# A helical minibinder on a polymer-forming cytoskeletal protein

The binder covered a patch of strands and loops on a polymer-forming cytoskeletal protein from candidate division MSBL1. This surface combined aromatic rings, a methionine and exposed glycine backbone with a few charged side chains.

Target sequence: MGSEENKTVEYSGDVSGDYSGDFEVTVDFEKGRVEGTFRGGGFGIDVTGSVSDKGIKAEGSVMGQTVKISGKVSEDRSSIEGKWEVPRFGSGEWKGTKSQ

Starting binder, a 94-residue miniprotein: SNHMSSGVREESKQAVREGFKGLKLSSKVLNQIIELYVQLVDRFFKTGLTEEDYADFFDKLEDVLNANKVSASKAKAIDFIVPQLILRAVEKYQ

Binder helix 3 lay against target S61, M63, G64, R88 and F89, while helix 4 reached across to target Y19 and the G41 to F43 stretch. All structures and binding effects here were computed, and only experiments could confirm them.

## Around target R88 and F89

The first step changed F to T at position 58, in helix 3, where the ring had rested against target M63, R88 and F89. Predicted affinity fell sharply. No reliable bound arrangement emerged, probably because a short, polar threonine could not fill the space among those side chains.

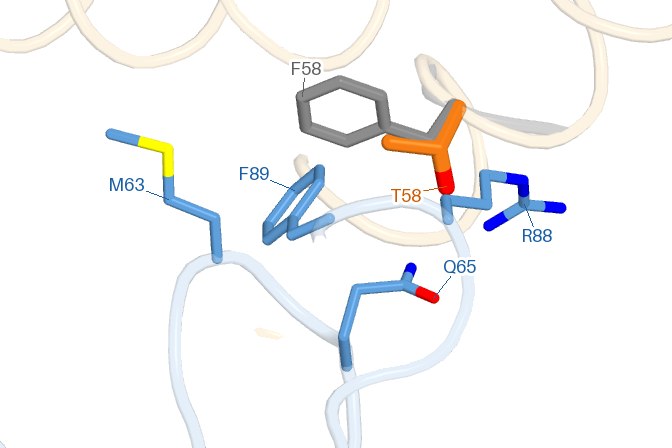
F to T at position 58, overlaid on the earlier design's pose near target M63, R88 and F89, with the old side chain gray, the new one orange and target residues blue. These views use one predicted model apiece and draw its polar contacts as dashes; the text goes by what most predictions agree on, which may be fewer bonds.

The next mutation, D to M at position 79, replaced a helix 4 aspartate that touched target R88 without forming a salt bridge. The modelled interface improved, and this became the best design so far. Methionine also lay against R88, and its flexible, nonpolar chain may have better suited the arginine's hydrocarbon stem.

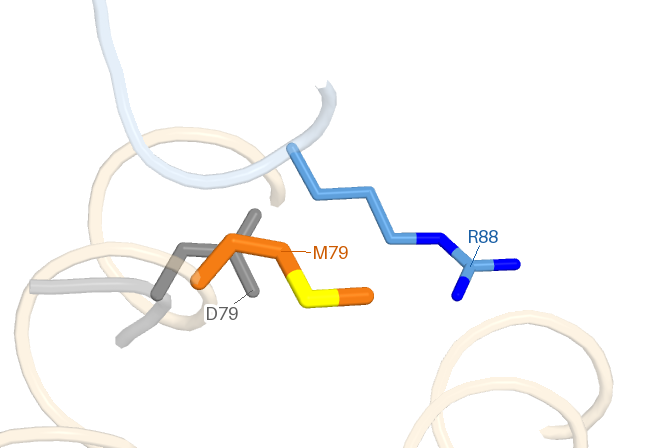
D to M at position 79, beside target R88.

Step 3 combined E to V at position 62, M to H at position 79 and F to Y at position 80. The glutamate had formed a salt bridge with target R88, the methionine had touched that same arginine, and the phenylalanine had met target Y19. The variant was a much poorer predicted binder. All three replacements kept their neighbors, and binder K76 gained a salt bridge to target D18, but the charge pair at position 62 was gone. No single mutation could be blamed.

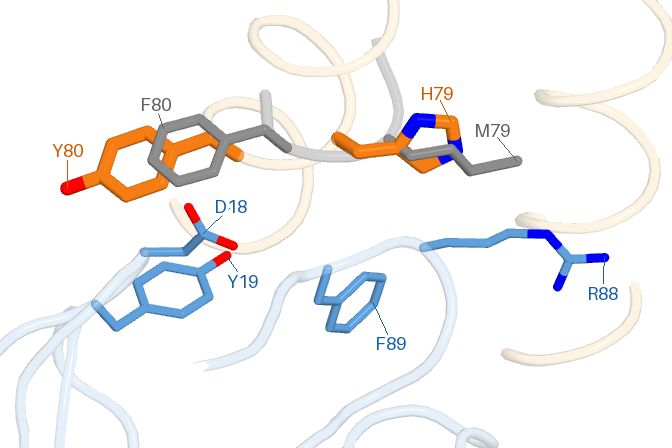
F to Y at position 80 and M to H at position 79, with target D18, Y19, R88 and F89.

## Along target S61 to Q65 and across to F43

Step 4 made two mutations in helix 3, E to M at position 51 and A to S at position 55. The glutamate had hydrogen-bonded to target S61 and the backbone of G64, while the alanine only grazed target M63 to Q65. Predicted binding was weaker. Methionine still touched G64 but made neither hydrogen bond, a plausible cost that the serine's glancing contacts did not offset.

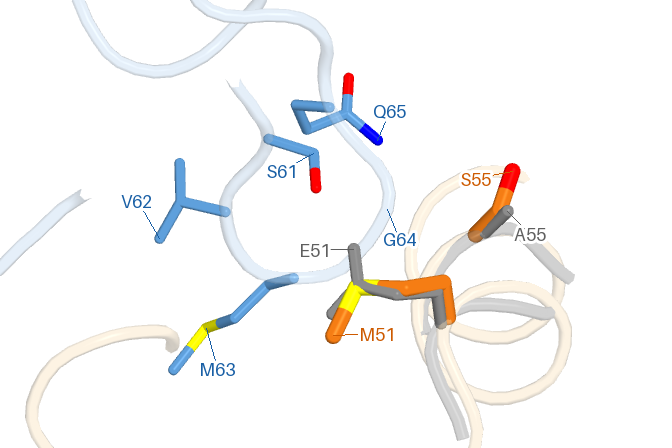
E to M at position 51 and A to S at position 55, along target S61 to Q65.

Helix 4 then received I to T at position 78, P to M at position 83 and L to A at position 87. The isoleucine had no lasting target contact, the proline touched target F89, and the leucine covered target G42 and F43. Predicted affinity rose, and all three were carried forward. Binder M83 now reached target F43, V62, M63 and F89, suggesting that it filled a hydrophobic hollow, though this step alone could not assign credit. Binder A87 kept contact with F43, T78 stayed clear of the target, and K76 paired with target D18.

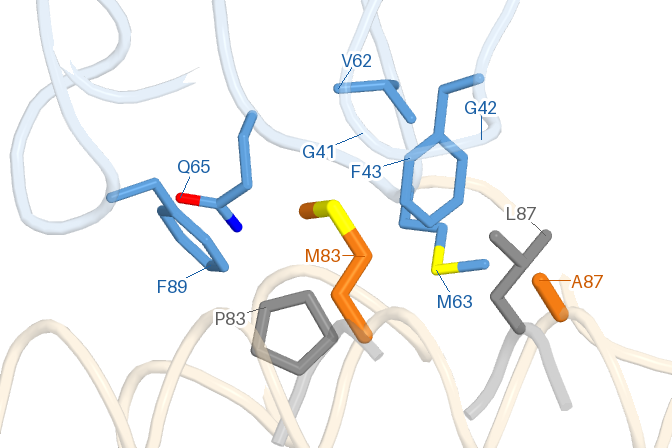
P to M at position 83 and L to A at position 87, near target F43, V62, M63 and F89.

## The helix 4 face and its neighbors in helix 3

In step 6, F to I at position 80 removed a ring lying on target Y19 and G41. The modelled interface deteriorated greatly. Isoleucine touched target D18 and Y19 instead, and binder Q84 lost both its hydrogen bond to the G41 backbone and its contact with target F43. A flat ring probably fitted against the exposed glycine better than a branched chain could.

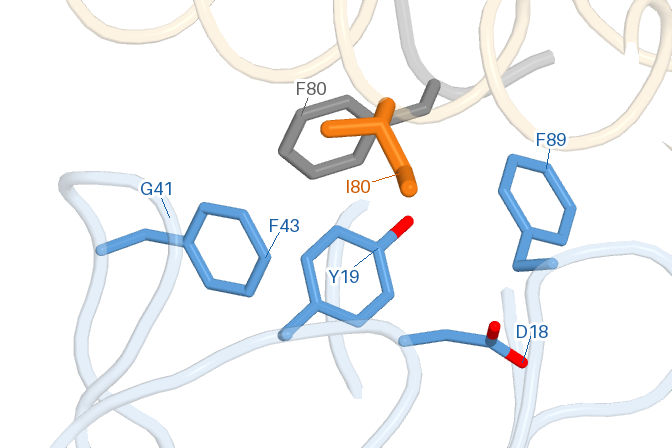
F to I at position 80, near target D18, Y19 and G41.

Step 7 brought together E to H at position 51, F to L at position 58 and E to D at position 62. The old residues had supplied, respectively, hydrogen bonds to target S61 and G64, packing against target M63, Q65 and F89, and a salt bridge to target R88. Predicted binding was far weaker, and the binder found no dependable placement. Losing the ring may have mattered, as in the first step, but the mutations could not be separated.

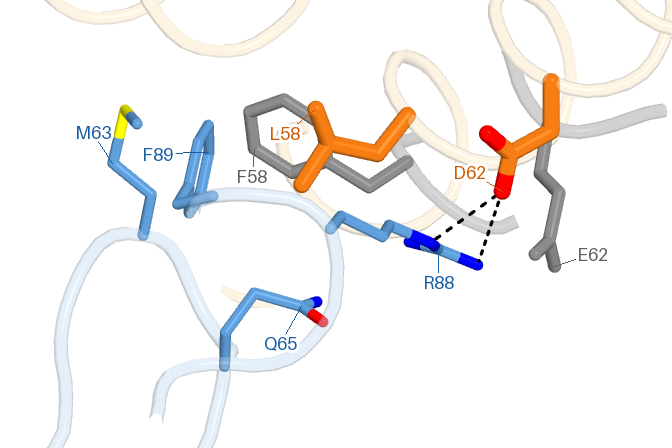
F to L at position 58 and E to D at position 62, near target M63, Q65, R88 and F89.

With M to P at position 83, step 8 restored the original residue in place of the methionine spanning target F43, V62, M63 and F89. Predicted affinity fell steeply. Proline reached only M63 and F89. This isolated the value of binder M83, which likely came from its reach and perhaps from the helical backbone hydrogen bond that proline cannot donate.

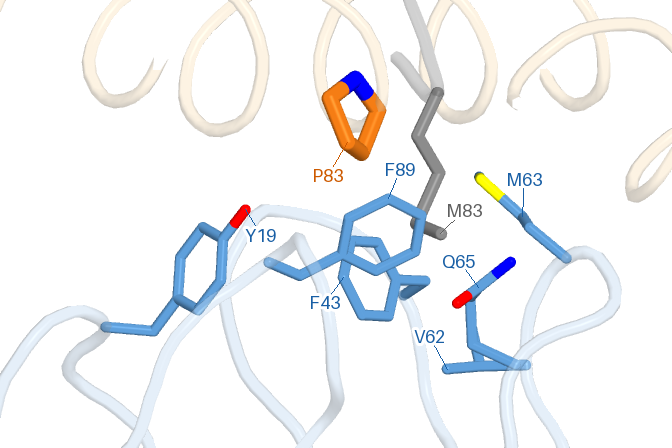
M to P at position 83, among target F43, V62, M63 and F89.

Step 9 tested F to Y at position 80 alone, at the ring contacting target Y19 and G41. Predicted binding was essentially unchanged, and the best design so far kept phenylalanine. Tyrosine preserved both contacts and added a hydrogen bond to the G41 backbone, whose benefit may have been cancelled by the cost of taking a hydroxyl out of water. In hindsight, tyrosine seemed the least likely cause of the loss in step 3.

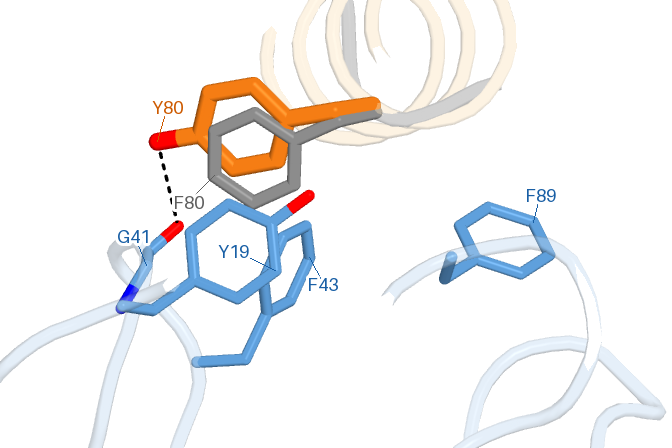
F to Y at position 80, beside target Y19 and G41.

Step 10 paired M to W at position 79 with M to P at position 83. By now binder M79 touched target R88 and F89, while M83 occupied the neighboring hollow. The result was a poorer predicted binder. Tryptophan contacted only R88, and proline only F43 and F89. The decline was milder than with proline alone, so tryptophan was not necessarily harmful, but the contacts did not explain the difference.

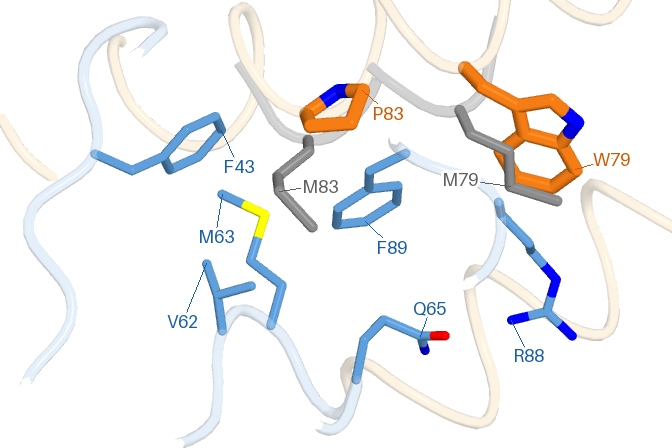
M to P at position 83 and M to W at position 79, near target F43, V62, M63, R88 and F89.

## The rim formed by target M63, R88 and F89

Step 11 used M to D at position 79 to return the starting residue to the spot against target R88 and F89. Predicted binding became much weaker, with no convincing model of the complex. A carboxylate was probably ill suited to lie beside the F89 ring, despite the nearby arginine. The starting design had accommodated aspartate, so the penalty apparently depended on its surroundings.

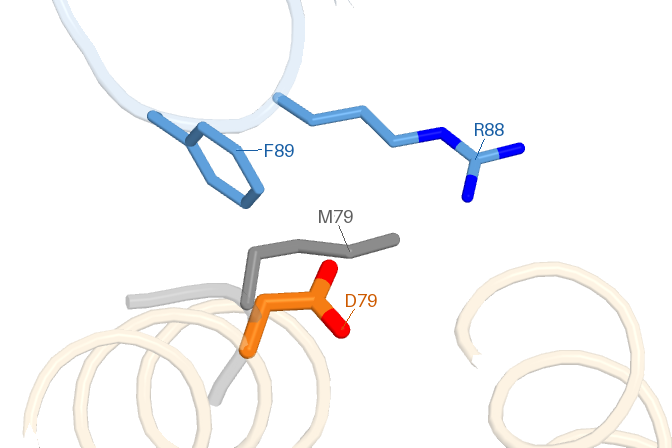
M to D at position 79, next to target R88 and F89.

Next, F to W at position 58 enlarged the ring touching target M63, Q65 and F89. Predicted affinity fell. Tryptophan retained those contacts and hydrogen-bonded to the M63 backbone, while its own backbone bonded to target R88. However, binder M83 lost target V62, and binder Q84 lost its bond to target G41, hinting that the extra bulk displaced helix 4.

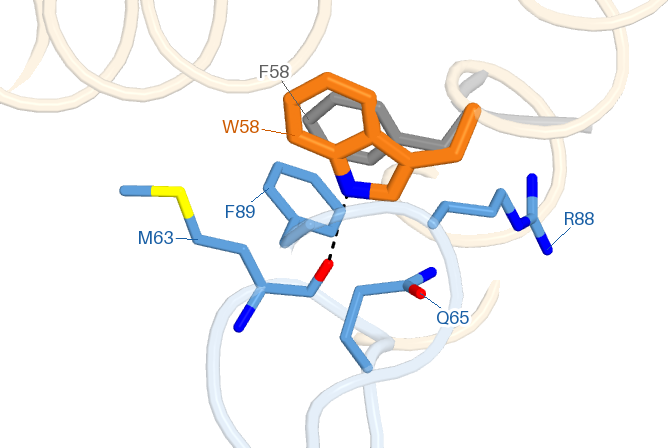
F to W at position 58, among target M63, Q65, R88 and F89.

Step 13 introduced M to N at position 79 and I to Y at position 86, replacing residues that lay on target R88 and F89 and on target M63, respectively. The modelled interface deteriorated badly. Both replacements kept those partners, and asparagine added a hydrogen bond to the R88 backbone, but binder F58 lost touch with target Q65. Burying polar groups or crowding M63 could have been responsible.

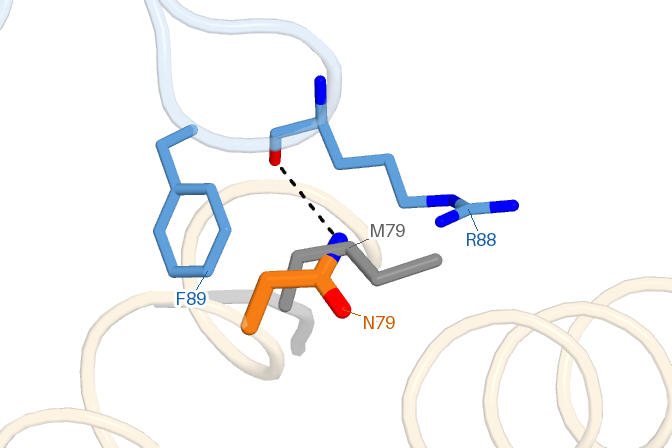
M to N at position 79, against target R88 and F89.

Step 14 joined F to L at position 20, a helix 1 site with no persistent target contact, to E to G at position 62, where the glutamate had packed against and salt-bridged target R88. The variant was a better predicted binder and became the best design so far. Neither new residue held a contact with the target, although binder F80 gained one with target F43. The salt bridge was evidently dispensable here, perhaps because binder D59 also paired with R88, but the source of the gain remained unclear.

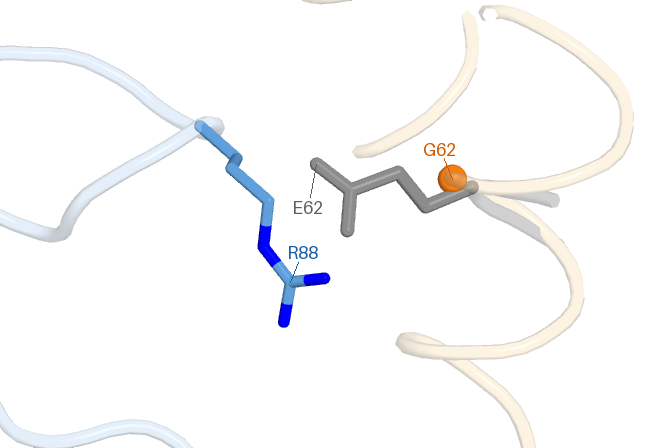
E to G at position 62, near target R88.

In step 15, helix 3 took Y to E at position 54, F to Q at position 58 and D to A at position 59. Both rings had pressed on target M63, binder F58 also met target Q65, R88 and F89, and the aspartate formed a salt bridge to R88. Predicted affinity fell drastically, and no trustworthy pose was found. Removing nonpolar cover and a charge pair together probably left helix 3 little to hold.

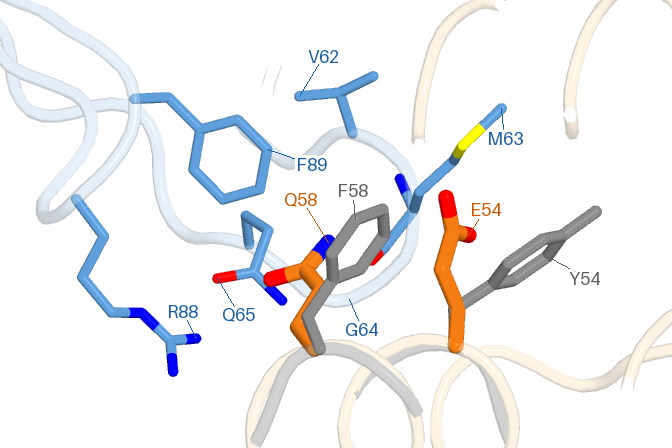
F to Q at position 58 and Y to E at position 54, overlaid on the earlier design's pose near target M63, Q65, R88 and F89.

Step 16 combined Y to M at position 54, F to M at position 58 and M to Y at position 83, three sites whose old residues all touched target M63. Predicted binding was far weaker, again without a settled pose. The side chains remained largely hydrophobic, which suggested that shape mattered as well, though the individual effects were unresolved.

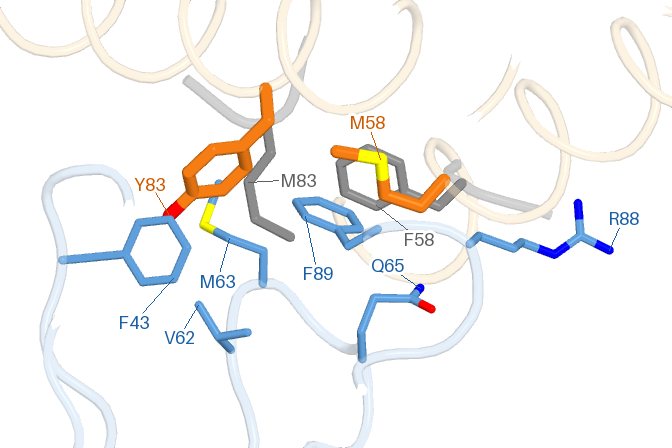
M to Y at position 83 and F to M at position 58, near target F43, V62, M63 and F89.

## What the target surface favored

The best design overall came from step 14. It carried L20, G62, T78, M79, M83 and A87, and was a far better predicted binder than the start, with a confidently modelled interface.

Final binder: SNHMSSGVREESKQAVREGLKGLKLSSKVLNQIIELYVQLVDRFFKTGLTEEDYADFFDKLGDVLNANKVSASKAKATMFIVMQLIARAVEKYQ

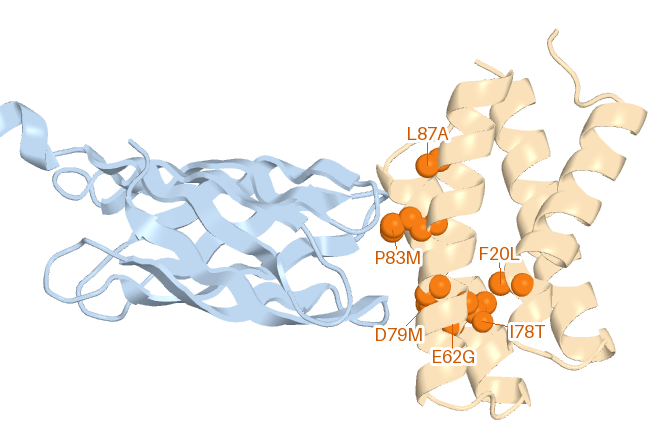
The whole final complex, with the target pale blue, the binder pale orange and side chains that differ from the start as orange spheres.

The predictions favored close-fitting nonpolar cover over target F43, V62, M63 and F89. On the binder, that meant phenylalanine at position 58, methionines at 79 and 83, and phenylalanine or tyrosine at 80 against target Y19 and G41. Binder Y54 and I86 on target M63, and Q84 and A87 on target F43, completed the cover, though none was tested alone.

Around this core, the favored design kept binder E51 hydrogen-bonded to target S61 and G64, with salt bridges from binder D59 to target R88 and binder K76 to target D18. Binder position 62 needed no charge. The predictions argued against shrinking or enlarging the ring at 58, aspartate at 79, isoleucine at 80 and proline at 83, and they did not reward new hydrogen bonds that came at the expense of packing.